A tryptophan on a helix, with a lysine and an aspartate close by, marks the site on this target, a DUF4219 domain-containing protein from Ophiocordyceps polyrhachis-furcata BCC 54312. The binder is an antibody Fv. All structures and binding outcomes here are computed, not measured.

Target sequence: MGRDFEVSREKYSFAKLSGSGNYTHWALRMDSLLIREKLQGALGSIAHNKSEDALALIRLQLEDGPLTQIMHLRSAKEAWDKLKDLYNPGYAL

Starting design: VH: EVQLVESGGGLVQPGGSLRLSCAASGFTFDDYDMHWVRQAPGKGLEWVASIRLEYGRTYYADSVKGRFTISADTSKNTAYLQMNSLRAEDTAVYYCARDNGFDSFDYWGQGTLVTVSS VL: DIQMTQSPSSLSASVGDRVTITCRASQSVLFYLAWYQQKPGKAPKLLIYSAINLQSGVPSRFSGSRSGTDFTLTISSLQPEDFATYYCQQGFSRPWTFGQGTKVEIK

Predicted complex (target, then binder):
């Protein structure tokens, strides 16, 4: 399927990760996007062969603050886990 | 060699207090989150409390919130669980566990038994 | 709170059997799922973290998989030392919660 299915702004439009206030909803929507693109496996393993594609999509869904925190990371799994560590607050129900 | 050793368990009456200790060795203590997990006799595992040492943040299960306090002394490589206002349902083996950085517990102590009984 | 439901609660199997244990989350936990083995009188031992990653020192006959909110632990060829109780645990949202356990017994 190559690059024929490029992500468009309208097709994947949801709020970018801005911080702890929207992490949970962002993470669930991002996971759903990665599942639809058949990239979710990249979140389970650093060495996944689709890691670069998944990382690119994750970066596109980050505001500048979160992007700065993970821009040095080279894998989707590392970025994903770092974002949870930084922005997933203690669960306050 | 990563080791976690719990101590401080014992028999206590309802309403009493105990302090558990978890002595850590074989790793850089300050780099890891620490947890307490308990197991009532013949039952499954229940998370109790966590401490994130990097940020000094603590978290508690609702069943113990307000009664238990997790803390750490990094100069002694030791985590603590202060348990106040103990109830019969707090009877369990208490394990301390190290977080592997992915909210999973890669090393566990052998546990210390707390029995709350009249 | 996220409930973790294991199935089956117990099973009997022979050495050499392929064993599958399932864990279902009541809502999404992404890949934040661990599997533990516990033998009587012993502390739990981590087998799998992040749903699919084998913990160091754990035999390769253990594997994990994710399909949505359903997670599977597989033992490809059961060994005598594998008779134990197995627990899943979600690490996505506090409180961290465990499944009720699956006891694997000798047939």
């Amino acid at each position: 399927m190559g690059r024929d299915f490029e992500v468009s702004r309208e097709k994947y439009s949801f709020a970018k990760l801005s911080g702890s206030g929207n992490y949970t909803h962002w993470a669930l929507r991002m996971d759903s996007l990665l599942i639809r693109e058949k990239l979710q496996g990249a979140l389970g393993s650093i060495a996944h062969n689709k890691s670069e594609d998944a990382l690119a999509l994750i970066r596109l869904q980050l505001e500048d603050g979160p992007l700065t925190q993970i821009m040095h990371l080279r894998s989707a799994k590392e970025a994903w886990d770092k974002l949870k560590d930084l922005y997933n607050p203690g669960y306050a129900l | 060699e990563v080791q976690l050793v719990e101590s401080g368990g014992g028999l206590v009456q309802p309403g009493g207090s105990l302090r558990l200790s978890c002595a850590a060795s074989g790793f850089t203590f300050d780099d890891y989150d620490m947890h307490w997990v308990r197991q009532a006799p013949g039952k499954g595992l229940e998370w109790v409390a966590s401490i994130r040492l990097e940020y000094g943040r603590t978290y508690y299960a609702d069943s113990v919130k307000g009664r238990f306090t997790i803390s750490a002394d990094t100069s002694k490589n030791t985590a603590y669980l202060q348990m106040n206002s103990l109830r019969a349902e707090d009877t369990a083996v208490y394990y301390c566990a190290r977080d592997n950085g992915f909210d999973s517990f890669d090393y566990w102590g052998q546990g210390t038994l707390v029995t709350v009984s009249s | 709170d996220i409930q973790m439901t294991q199935s089956p609660s117990s099973l009997s199997a022979s050495v050499g059997d392929r064993v599958t244990i399932t864990c279902r989350a009541s809502q999404s936990v992404l890949f934040y799922l661990a599997w533990y083995q516990q033998k009587p009188g012993k502390a739990p031992k981590l087998l799998i973290y992040s749903a699919i990653n084998l913990q160091s020192g754990v035999p390769s006959r253990f594997s994990g998989s994710r399909s949505g909110t359903d997670f599977t632990l597989t033992i490809s060829s059961l060994q005598p030392e594998d008779f134990a109780t197995y627990y899943c645990q979600q690490g996505f949202s506090r409180p961290w919660t465990f499944g009720q356990g699956t006891k694997v017994e000798i047939k």

Binder residues are marked HC (heavy chain) or LC (light chain) and numbered sequentially along each chain. Unmarked residues are the target's. Each variant is compared with the template, the best design so far.

The first variant combines HC R52N and LC N53D. HC Arg52 forms a salt bridge and hydrogen bond with Asp85, while LC Asn53 hydrogen-bonds to the Gly44 backbone. The pair is predicted to impair binding. No reliable pose emerges, but losing the salt bridge or a hydrogen-bond donor could be responsible.

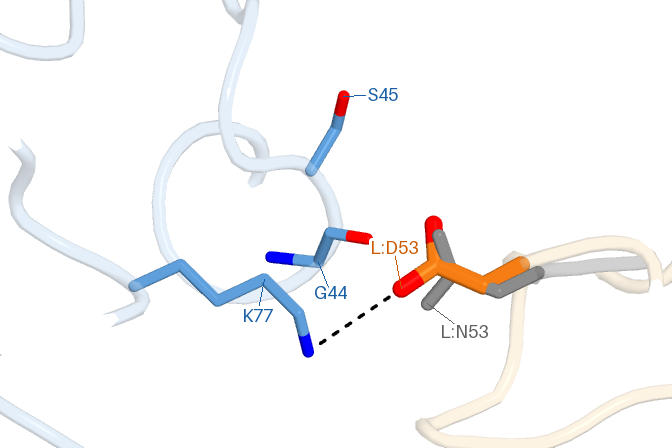
LC N53D near Gly44, Ser45 and Lys77, with the old side chain gray, the new one orange and target residues blue. Throughout, dashed lines are the polar contacts of just the one model drawn; the text goes by what most predictions agree on, which may be fewer bonds.

HC D103V, LC Y32N, LC N53E and LC F92M come together. The original residues provide, respectively, a salt bridge to Lys84, packing on Trp80 and Lys84 with a hydrogen bond to Asp81, the Gly44 bond, and a backbone bond to Asn88. This variant scores below the template. Its placement is uncertain, and no single edit can be blamed.

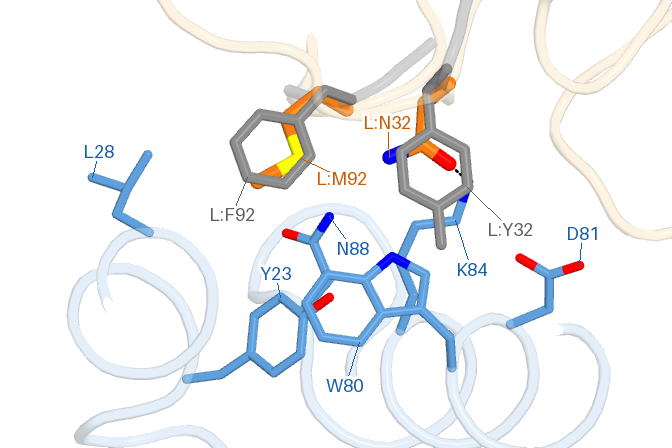
LC Y32N and LC F92M with Tyr23, Leu28, Trp80, Asp81, Lys84 and Asn88.

LC L30F and LC I52T replace a CDR-L1 leucine lying against Asp31 and Trp80 and a CDR-L2 isoleucine resting on Gly44. The variant is predicted to bind far better and becomes the template. LC Phe30 keeps the leucine's contacts and adds Ala27 and Leu28, while LC Thr52 only grazes Gly44. Elsewhere, LC Phe92 gains packing on Tyr23, and HC Asp103 on Tyr91. The ring plausibly fills a hydrophobic patch more completely, though the edits are not separated here.

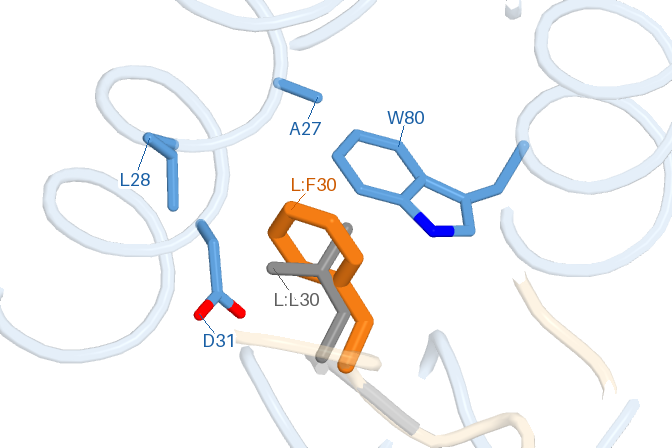
LC L30F with Ala27, Leu28, Asp31 and Trp80.

The next variant carries HC R52N, HC D103L, LC G91D and LC F92L. HC Arg52 and HC Asp103 pair with Asp85 and Lys84 respectively, and both contact Tyr91. LC Gly91 bonds to Lys84 through its backbone, and LC Phe92 packs against Tyr23, Lys84 and Asn88. The combination scores far below the template and cannot be placed reliably. Removing both charge pairs and an aromatic ring may jointly explain this.

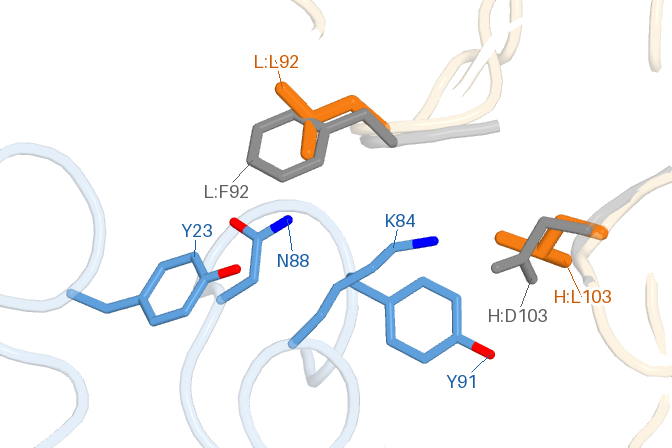
LC F92L and HC D103L, overlaid on the template's pose, with Tyr23, Lys84, Asn88 and Tyr91.

LC S50Y enlarges a CDR-L2 serine that hydrogen-bonds to Lys77. The edit is predicted to impair binding severely. There is no dependable pose to inspect, but tyrosine may be too bulky here.

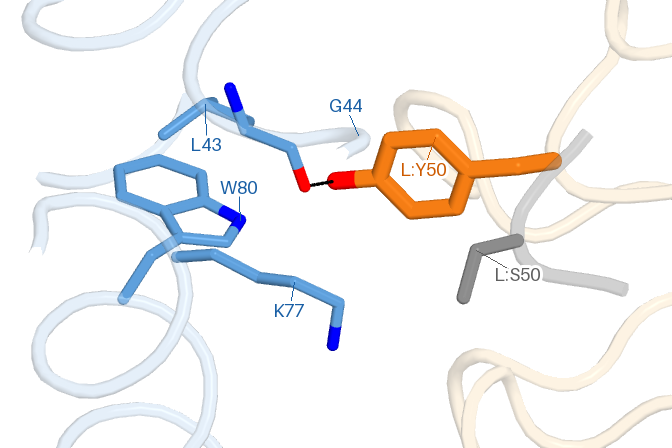
LC S50Y with Leu43, Gly44, Lys77 and Trp80.

LC G91N adds a side chain to the CDR-L3 glycine whose backbone bonds to Lys84. The variant scores about level with the template and is not kept. The asparagine makes only marginal contact with Lys84, suggesting that it is tolerated but adds little.

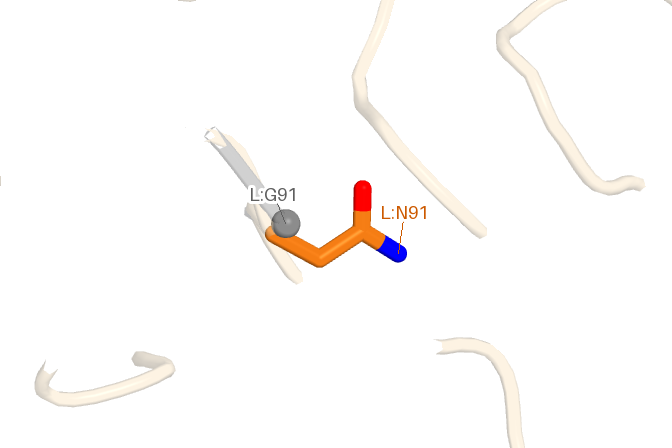
LC G91N, with no target residue close enough to be drawn.

LC F30M replaces the ring covering Ala27, Leu28, Asp31 and Trp80. This variant is predicted to bind far worse, and its pose is unresolved. Methionine is also hydrophobic, so the patch probably favors the broad, rigid face of phenylalanine.

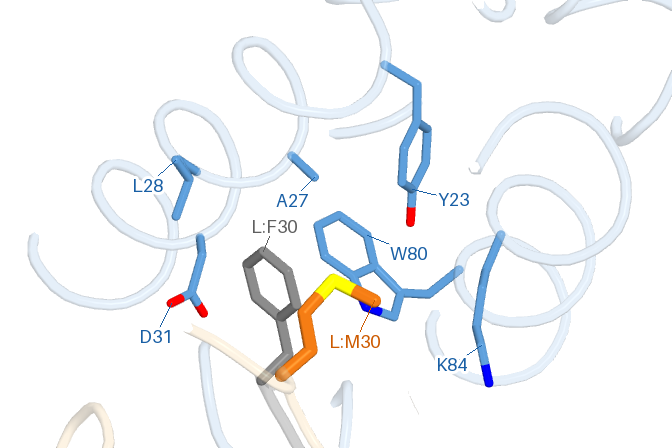
LC F30M, overlaid on the template's pose, with Tyr23, Ala27, Leu28, Asp31, Trp80 and Lys84.

HC F102L, LC T52I, LC G91N and LC R94Y are tried together. HC Phe102 packs on Lys77, LC Thr52 grazes Gly44, LC Gly91 bonds to Lys84, and LC Arg94 bonds to the backbones of Gly90 and Tyr91. The variant scores above the template, and all four edits carry forward. LC Tyr94 keeps the Gly90 bond and packs on Tyr91, and LC Ile52 restores packing on Gly44. HC Leu102 and LC Asn91 touch the target only lightly, and HC Arg52 loses its salt bridge. The added packing may outweigh that loss, but individual contributions are unknown.

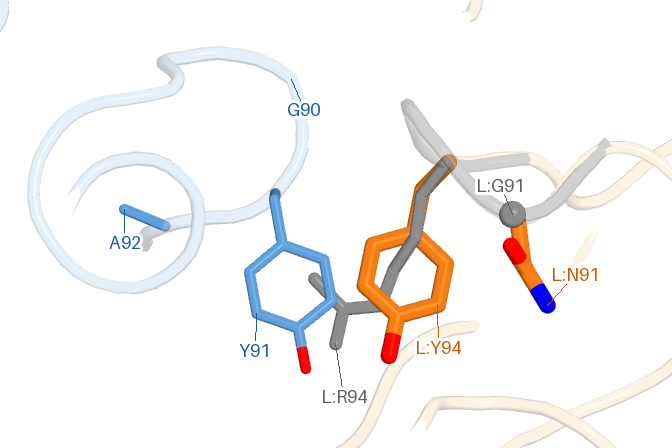
LC R94Y and LC G91N with Gly90, Tyr91 and Ala92.

LC Y32R and LC Y94S remove two tyrosines, one contacting Trp80, Asp81 and Lys84, the other Gly90 and Tyr91. The pair is predicted to impair binding greatly and yields no trustworthy pose. Both aromatic contacts are presumably lost, and the arginine may also be repelled by Lys84.

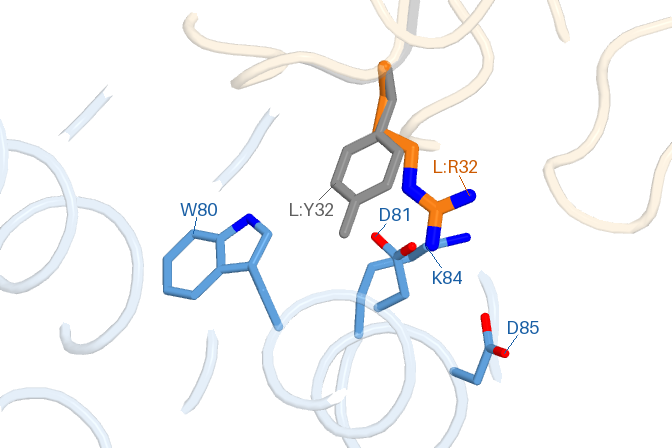
LC Y32R, overlaid on the template's pose, with Trp80, Asp81, Lys84 and Asp85.

Another variant combines HC D33N, HC R52N, LC F30L and LC F92Y. HC Asp33 has no consistent contact, HC Arg52 engages Tyr91, LC Phe30 covers the patch beside Trp80, and LC Phe92 meets Tyr23, Lys84 and Asn88. It scores far below the template, with an uncertain pose. Reverting to LC Leu30 fits the earlier preference for a ring, although the other edits may contribute.

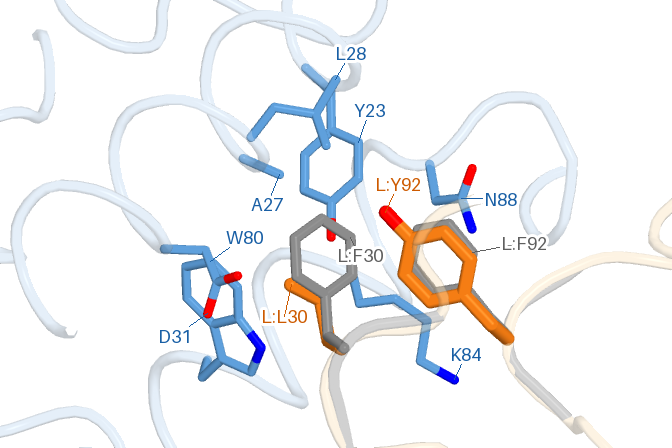
LC F92Y and LC F30L, overlaid on the template's pose, with Tyr23, Ala27, Leu28, Asp31, Trp80, Lys84 and Asn88.

LC F92L alone replaces the ring against Tyr23, Lys84 and Asn88. The variant is predicted to bind worse. Leucine retains the Lys84 packing and the backbone bond to Asn88 but no longer packs on Tyr23 or Asn88, probably because its reach is shorter.

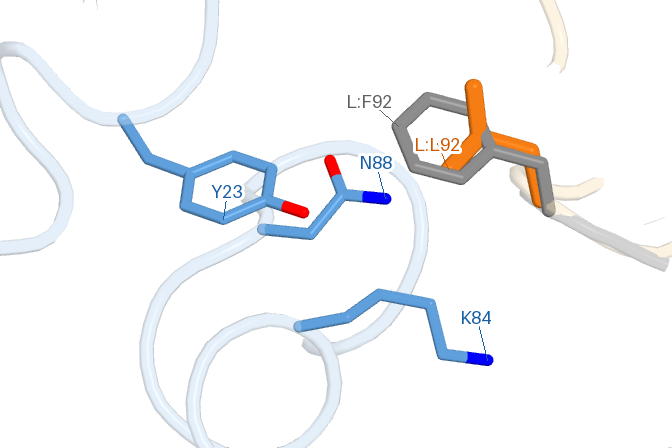
LC F92L with Tyr23, Lys84 and Asn88.

HC L102I alters a CDR-H3 residue that just brushes Lys77 and Asp81. It scores below the template. Isoleucine packs on Asp81, while LC Ser93 loses its packing on Gly90. Branching near the backbone might shift the loop, but the contacts give no clear explanation.

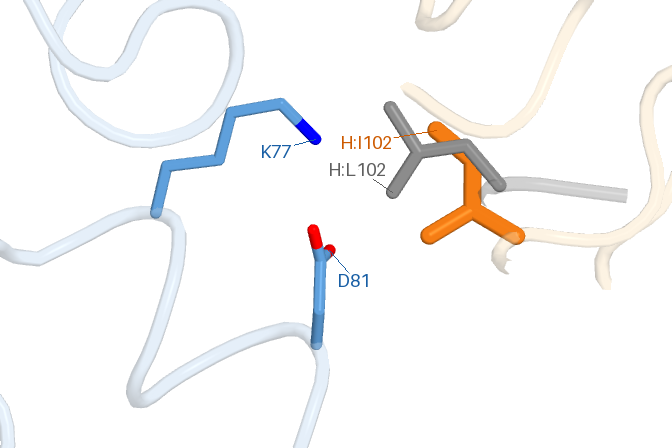
HC L102I with Lys77 and Asp81.

LC I52Y and LC S93N change the isoleucine on Gly44 and a serine that bonds to Asn88 and packs on Gly90. The variant is predicted to bind much worse. Both new residues preserve those contacts, but LC Phe31 loses its packing on Gly44. Crowding by the tyrosine is one possible cause, though the asparagine cannot be excluded.

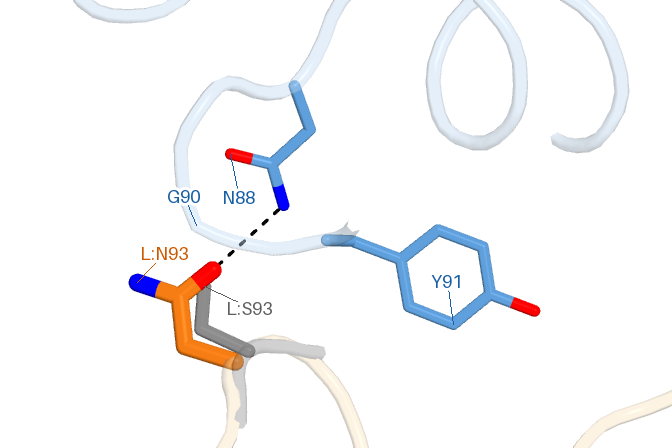
LC S93N with Asn88, Gly90 and Tyr91.

LC S50Y returns on the current template, again replacing the serine bonded to Lys77. It scores far below the template. This time the tyrosine can be placed, packing on Gly44, Lys77 and Asp81 and bonding to Asp81 and the Leu43 backbone. However, the Lys77 bond disappears, as do the bonds from HC Arg52 to Tyr91 and LC Ser93 to Asn88. Accommodating the ring seems to disturb the wider interface.

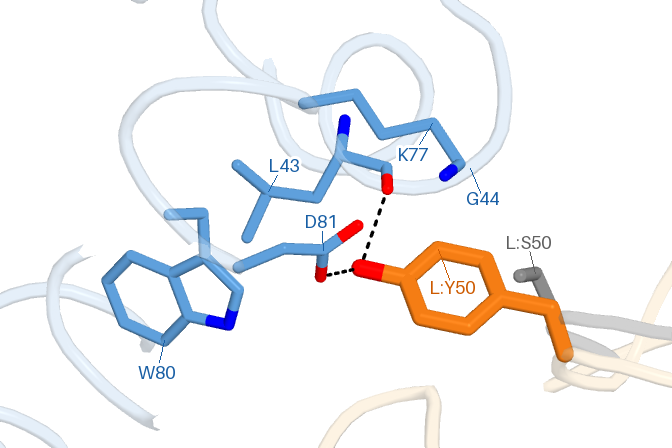
LC S50Y with Leu43, Gly44, Lys77, Trp80 and Asp81.

HC Y59I replaces a CDR-H2 tyrosine in slight contact with Tyr91 and Leu93. The edit is predicted to improve binding and joins the template. The isoleucine makes no persistent contact with the target, so the contacts leave the gain unexplained.

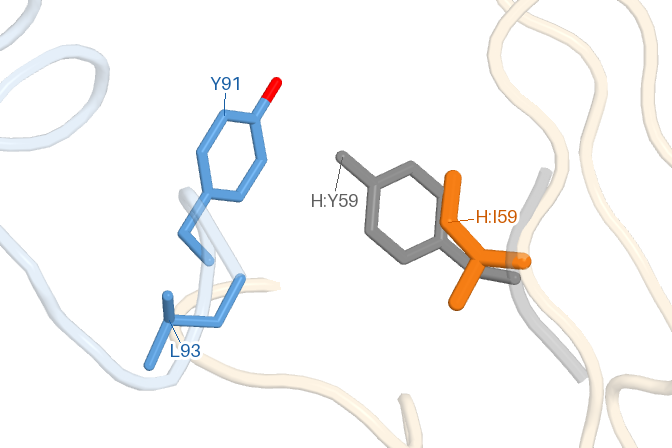
HC Y59I with Tyr91 and Leu93.

LC Y94D puts an acid in place of the ring that packs on Tyr91 and whose backbone bonds to Gly90. The variant is predicted to bind far worse. Aspartate hardly reaches either residue, and LC Ser93 loses its Asn88 bond. Although HC Arg52 regains its salt bridge, a short, charged side chain appears unable to support this target loop.

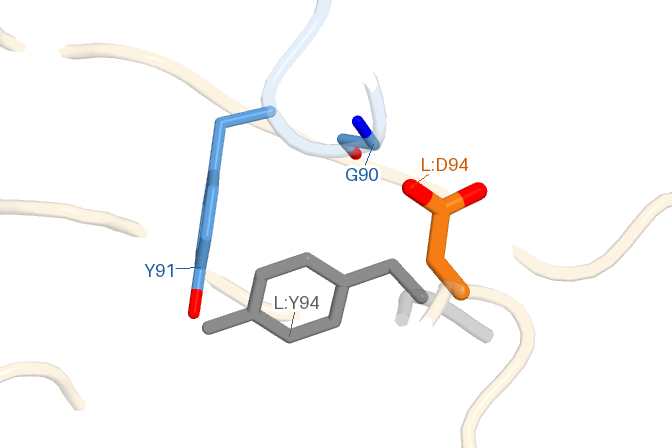
LC Y94D with Gly90 and Tyr91.

The best design carries HC Y59I, HC F102L, LC L30F, LC G91N and LC R94Y. It scores far above the starting design, with a confidently predicted interface.

Final design: VH: EVQLVESGGGLVQPGGSLRLSCAASGFTFDDYDMHWVRQAPGKGLEWVASIRLEYGRTIYADSVKGRFTISADTSKNTAYLQMNSLRAEDTAVYYCARDNGLDSFDYWGQGTLVTVSS VL: DIQMTQSPSSLSASVGDRVTITCRASQSVFFYLAWYQQKPGKAPKLLIYSAINLQSGVPSRFSGSRSGTDFTLTISSLQPEDFATYYCQQNFSYPWTFGQGTKVEIK

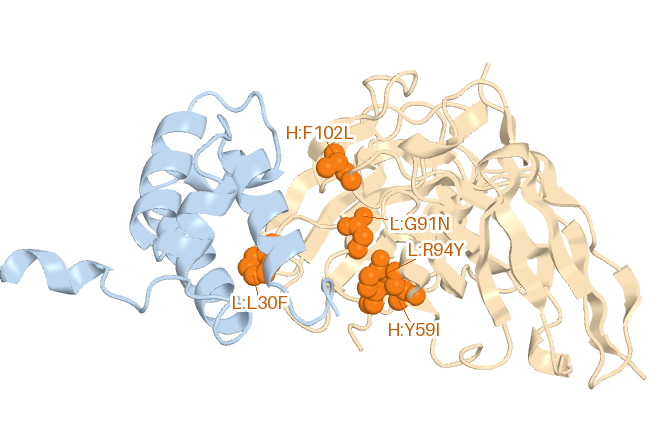
The final complex, with the target pale blue, the binder pale orange and side chains that differ from the start as orange spheres.

The predictions favor an interface carried mainly by light-chain aromatics. They call for LC Phe30 on the patch beside Trp80, LC Phe92 reaching Tyr23 and Asn88, and LC Tyr94 against Tyr91. LC Phe31 and LC Tyr32 also pack on the helices, though neither is tested alone. Polar support comes from the small LC Ser50 at Lys77, LC Asn53 at Gly44 and LC Ser93 at Asn88. The final model also retains salt bridges from HC Asp103 to Lys84 and LC Arg66 to Asp31, plus a bond from HC Arg52 to Tyr91. At the margins, the predictions prefer leucine to isoleucine at HC 102 and isoleucine to tyrosine at HC 59. They argue against aliphatic replacements at LC 30 and LC 92, aspartate at LC 94, and tyrosine at LC 50, even where it adds local contacts.